Biochemist: How does a helical minibinder cover a site where greasy side chains lie among loops with polar backbone groups? The target is a ubiquitin-like domain-containing protein from Glomeraceae.

Target: MANITLNCVIIPTGGFIGIPINDVNLTVTIPLGNTVRNLHTQIQQQLPQQFRNVPFYLRALRPGLVNYVAMRQGGLISDYFDGNPTAGVCHVLIEHDVYGYYD

Starting binder: MKEKLDEFLKGLKENHQEAYKVADKAAKKFMKKFNKGEATPEEKEEFIDTLADSLVAFLSVVNDLEAQLKMASLLSQMIKEIAN

Structural biologist: It has to bury carbon without stranding hydrogen-bonding groups. All the structures and outcomes here are predictions, untested by experiment. Each mutant is compared with the parent sequence, the best so far, and residues are the binder's unless assigned to the target.

Biochemist: Take I48L/L65R. Ile48 grazes target Thr13, while Leu65 rests on target Asn25 and shares a backbone hydrogen bond with target Gly88. Does this mutant retain, exceed or fall short of the parent's binding?

Structural biologist: It is predicted to fall short. No reliable pose emerges, and neither edit can be blamed alone.

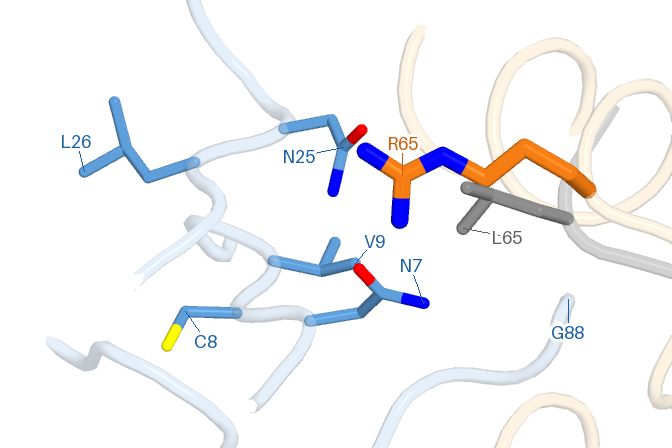
L65R is overlaid on the parent's pose, with the old side chain gray, the new one orange and target residues, including Asn7, Asn25 and Gly88, blue. Dashes in these pictures mark polar contacts in a single prediction; only those that persist from model to model count as bonds in the text.

Biochemist: If L65E alone replaces that leucine, does the binder lose grip?

Structural biologist: Yes, its modelled grip loosens. Its placement is uncertain, but a carboxylate may be costly to bury there.

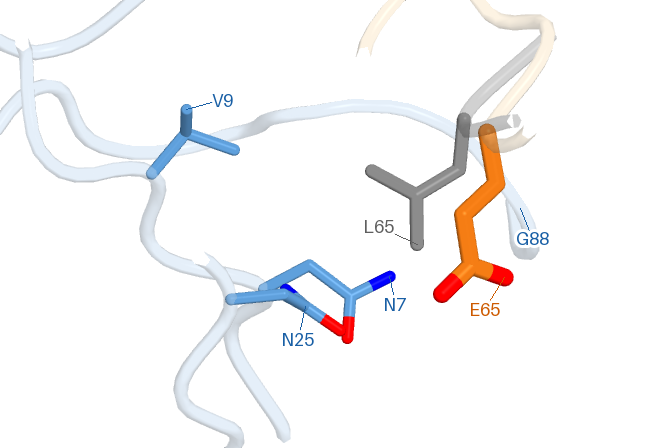
L65E is overlaid on the parent's pose near target Asn7, Val9, Asn25 and Gly88.

Biochemist: Ser60 touches target Leu61 and makes a backbone hydrogen bond to target Gly64, and Lys80 meets target Gly18. Is S60A/K80G favourable or unfavourable?

Structural biologist: Neither; it looks neutral in the prediction. Ala60 only brushes the target and Gly80 makes no lasting contact, suggesting that neither original side chain contributes much.

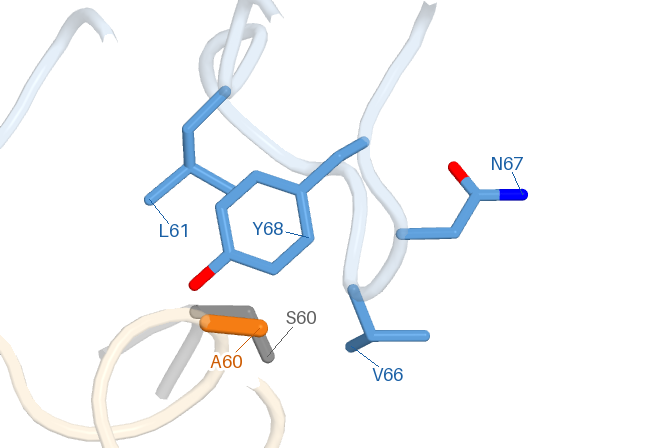
S60A is shown with target Leu61, Val66 and Tyr68.

Biochemist: Leu75 lies against target Pro12. Does L75V give a stronger binder, a weaker one or no change?

Structural biologist: A much stronger predicted binder, which becomes the parent sequence. Val75 only skims the proline, while Leu65 gains contacts with target Asn7, Val89 and Cys90. Some contacts elsewhere disappear, so the shorter side chain may let helix 4 settle differently.

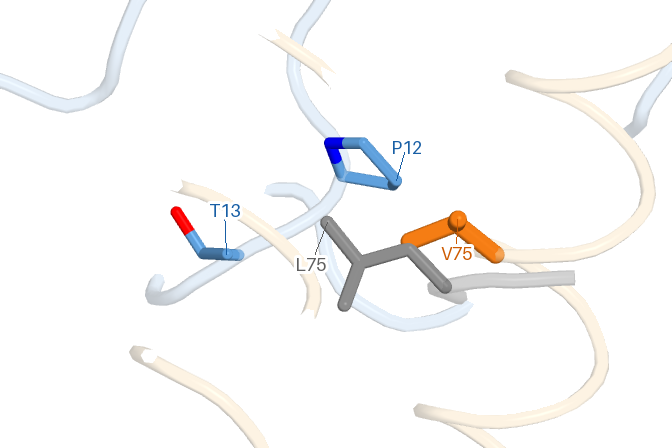
L75V is shown with target Pro12 and Thr13.

Biochemist: Ile79 now touches target Pro12 and Ile17, and Lys80 grazes the latter. How does I79M/K80Y affect binding strength?

Structural biologist: Computed strength decreases sharply. Met79 meets target Pro12 and Thr13, and Tyr80 meets target Gly18. Leaving target Ile17 may hurt, but the edits' effects cannot be separated.

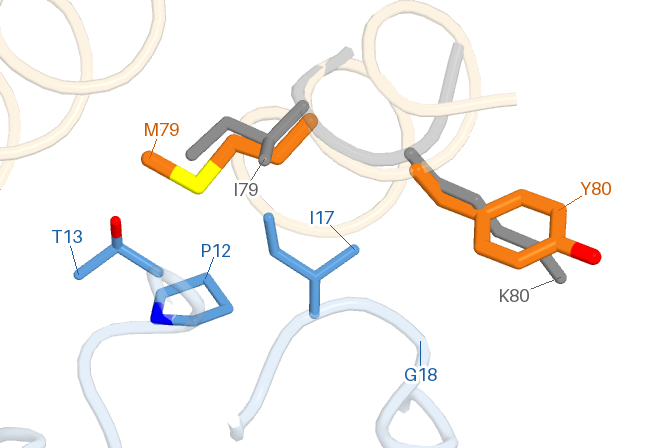
I79M/K80Y is shown with target Pro12, Thr13, Ile17 and Gly18.

Biochemist: Gln77 leans on target Ile21. What happens with Q77D?

Structural biologist: Predicted binding deteriorates. Asp77 has no steady partner, although Ser73 picks up that isoleucine. Aspartate is probably too short and charged to cover it as glutamine does.

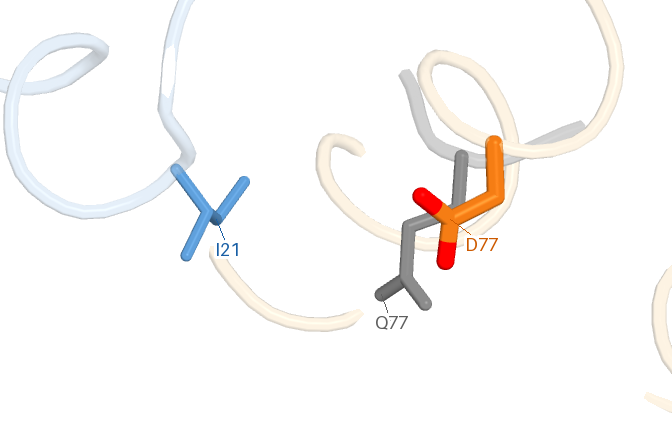
Q77D is shown with target Ile21.

Biochemist: Leu69 contacts target Asn25, and Ser73 brushes target Ile21. Does L69H/S73W match, exceed or fall short of the parent?

Structural biologist: It falls far short in the prediction. His69 hydrogen-bonds to target Asn25 and Trp73 covers target Ile21, but Leu65 loses target Val89 and Cys90, and Gln68 loses its packing against that cysteine. Together, the rings may pry the helix from this loop.

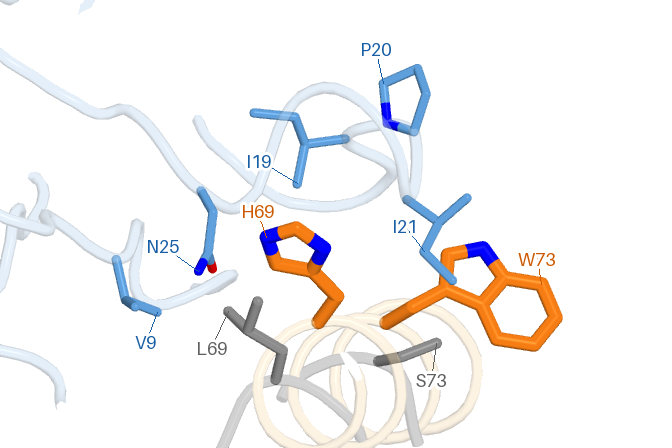
L69H/S73W is shown with target Val9, Ile21 and Asn25.

Biochemist: In this parent, Ser60 touches and hydrogen-bonds to target Tyr68. Would S60W lose grip?

Structural biologist: No, its expected grip stays about the same. Trp60 spreads over target Leu61 and target residues Leu65 through Tyr68. The extra packing may merely offset the lost hydrogen bond, and the parent keeps serine.

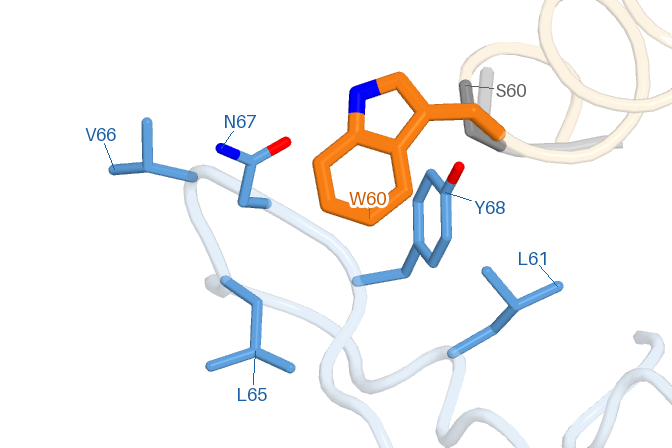
S60W is shown with target Leu61, Leu65, Val66 and Tyr68.

Biochemist: The binder's Leu65 nestles among target Asn7, Gly88, Val89 and Cys90. Is L65I favourable or unfavourable?

Structural biologist: Unfavourable, as modelled. Ile65 only grazes target Asn25 and Gly88, and the backbone hydrogen bond is gone. Branching next to the backbone probably spoils the fit, despite similar hydrophobicity.

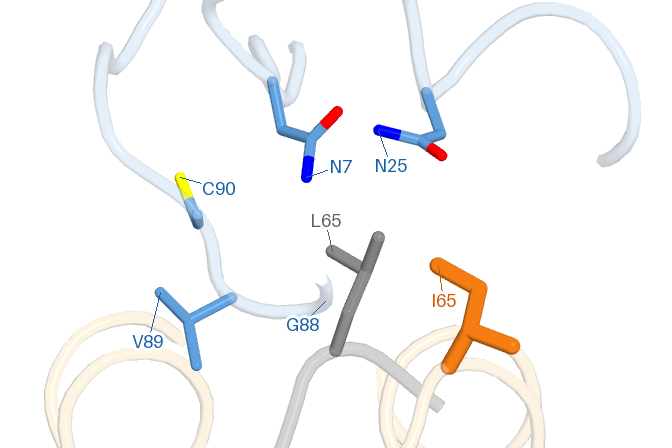
L65I is shown with target Asn7, Asn25, Gly88 and Cys90.

Biochemist: Val56 sits against target Ile11, Tyr68 and Leu93, its backbone hydrogen-bonded to the tyrosine. Is V56L stronger, weaker or unchanged?

Structural biologist: Much weaker, by prediction. There is no dependable pose to explain why, though leucine may overfill a valine-sized space.

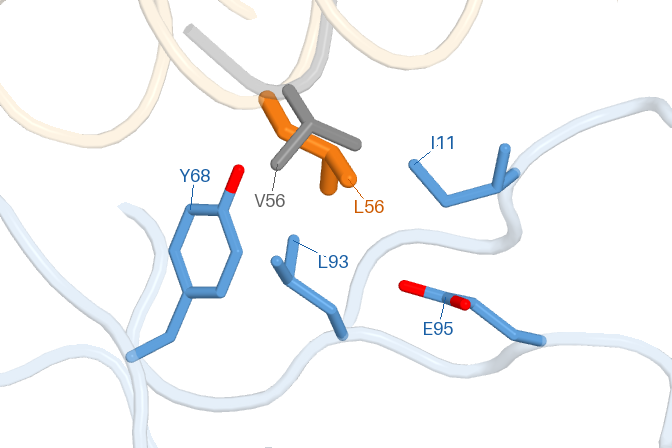
V56L is shown with target Ile11, Tyr68 and Leu93.

Biochemist: What is the impact of I79L, where isoleucine touches target Pro12 and Ile17?

Structural biologist: Modelled binding strength decreases. Leu79 trades target Pro12 for target Thr13, and Gln77 loses target Ile21. This position may prefer a side chain branched at the beta carbon.

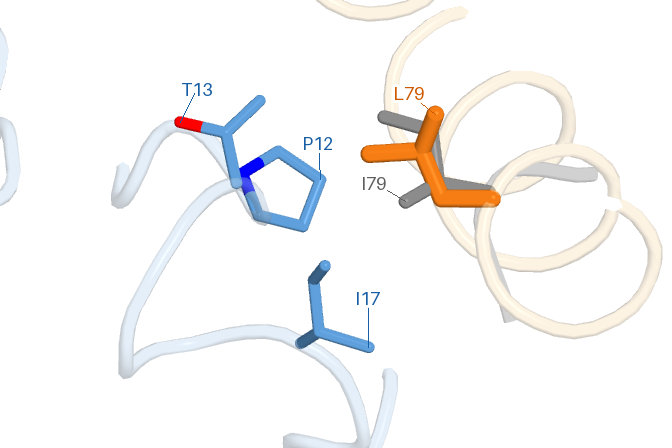
I79L is shown with target Pro12, Thr13 and Ile17.

Biochemist: Ala52 lightly touches target Ile11 and Thr13, while Leu59 skims target Val9, Ile11, Leu61 and Leu93. What happens with A52G/L59I?

Structural biologist: Binding is expected to improve, and both edits enter the parent sequence. Gly52 remains peripheral, Ile59 presses against target Cys90 and Leu93, and Ile48 settles onto target Thr13. Helix 3 may fit more closely, though neither edit earns the credit alone.

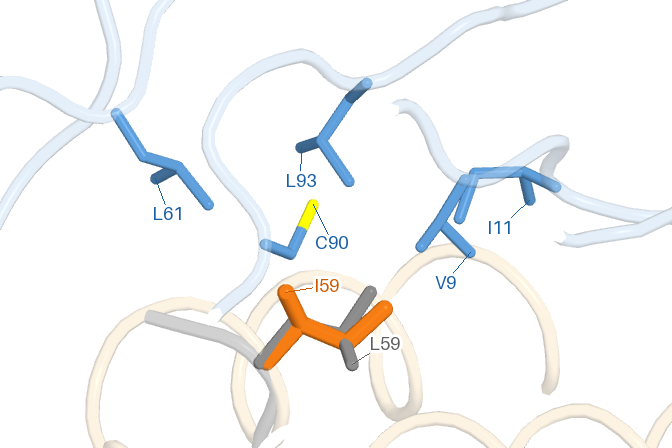
L59I is shown with target Val9, Cys90 and Leu93.

Biochemist: Leu65 still holds target Asn7 and the target's Gly88 to Cys90 loop. Does L65R alone retain, exceed or fall short of this parent's binding?

Structural biologist: Its computed binding falls far short. Arg65 keeps the backbone bond and adds a hydrogen bond to target Asn25, but gives up target Val89 and Cys90. The polar contact apparently cannot repay the lost nonpolar packing.

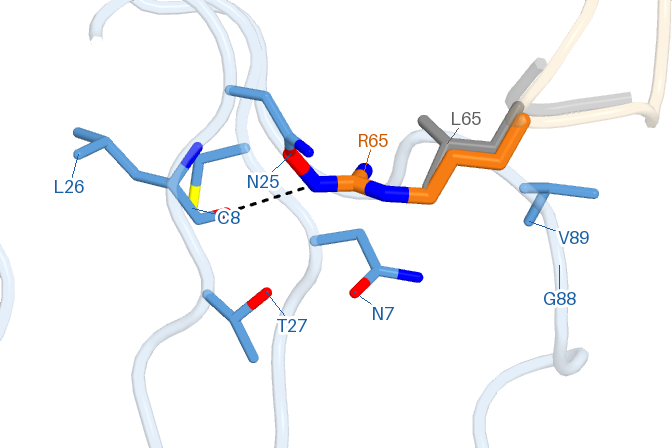
L65R is shown with target Asn7, Asn25, Gly88 and Val89.

Biochemist: Ser76 rests on target Pro12. Would S76A loosen the grip?

Structural biologist: No, the predicted grip tightens, and the edit is kept. Ala76 touches the same proline, so new contacts do not explain it. Alanine favours helices and may suit the nonpolar ring better than serine.

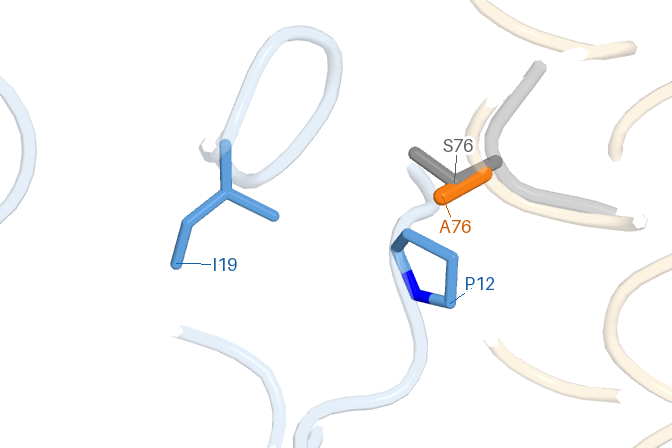
S76A is shown with target Pro12 and Ile19.

Biochemist: Ile59 contacts target Cys90 and Leu93, and Leu65 retains its loop contacts. Is I59W/L65N favourable or unfavourable?

Structural biologist: Strongly unfavourable in the prediction, with no trustworthy pose. Tryptophan may crowd the site and asparagine may sacrifice nonpolar packing, but their shares are unknown.

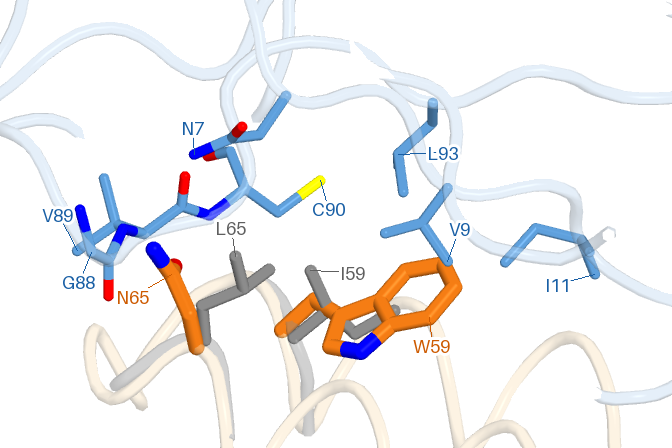
I59W/L65N is overlaid on the parent's pose near target Asn7, Val89, Cys90 and Leu93.

Biochemist: Ile79 now touches just target Ile17. Does I79T make a stronger binder, a weaker one or no change?

Structural biologist: A stronger one, as modelled, and it is carried forward. Thr79 hydrogen-bonds to the backbone of target Pro12, while Val75 closes onto that proline. Threonine probably benefits from keeping beta branching while adding a hydroxyl.

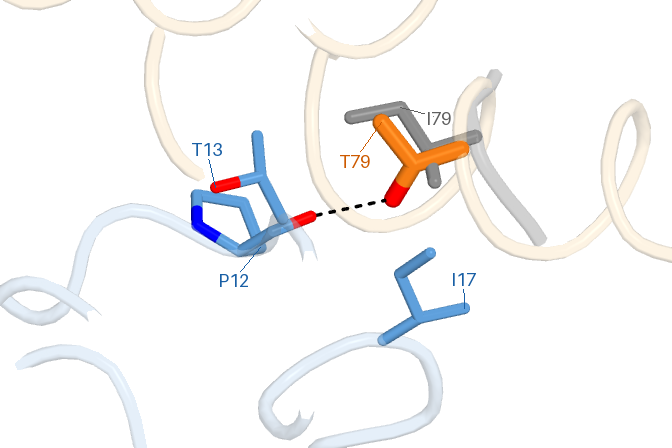
I79T is shown with target Pro12, Thr13 and Ile17.

Biochemist: Which design ranks best overall?

Structural biologist: The one carrying A52G/L59I/L75V/S76A/I79T, predicted to bind far better than the start: MKEKLDEFLKGLKENHQEAYKVADKAAKKFMKKFNKGEATPEEKEEFIDTLGDSLVAFISVVNDLEAQLKMASLVAQMTKEIAN

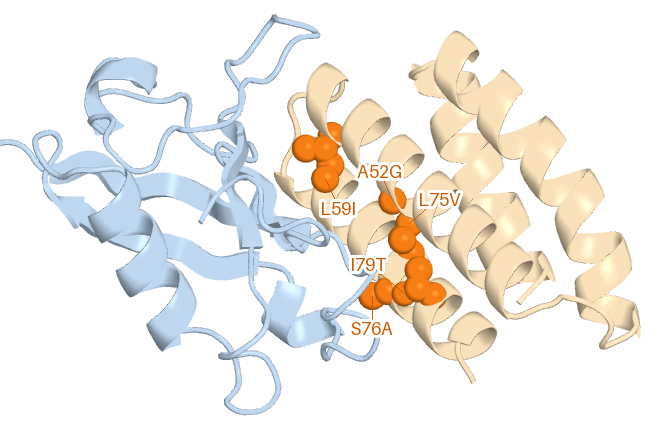
The whole final complex has the target pale blue and the binder pale orange, with side chains that differ from the start as orange spheres.

Biochemist: So what does this target want from a binder?

Structural biologist: The predictions favour closely fitted aliphatic side chains. On helix 3, that means Val56 against target Ile11, Tyr68 and Leu93, and Ile59, accompanied by Gly52, against target Cys90 and Leu93. On helix 4, Leu65 fits the target's Gly88 to Cys90 loop, whose backbone takes hydrogen bonds from both Leu65 and Gln68. Around target Pro12, they favour compact Val75 and Ala76, with Thr79 for a hydrogen bond, while Gln77 supplies the reach to target Ile21. Position 60 tolerates small or large residues.

They disfavour charge or beta branching at 65, leucine at 56 or 79, and aspartate at 77, along with the bulky pairs tried at 69/73 and 79/80. An added contact seems to be worth little if it disturbs the packing already there.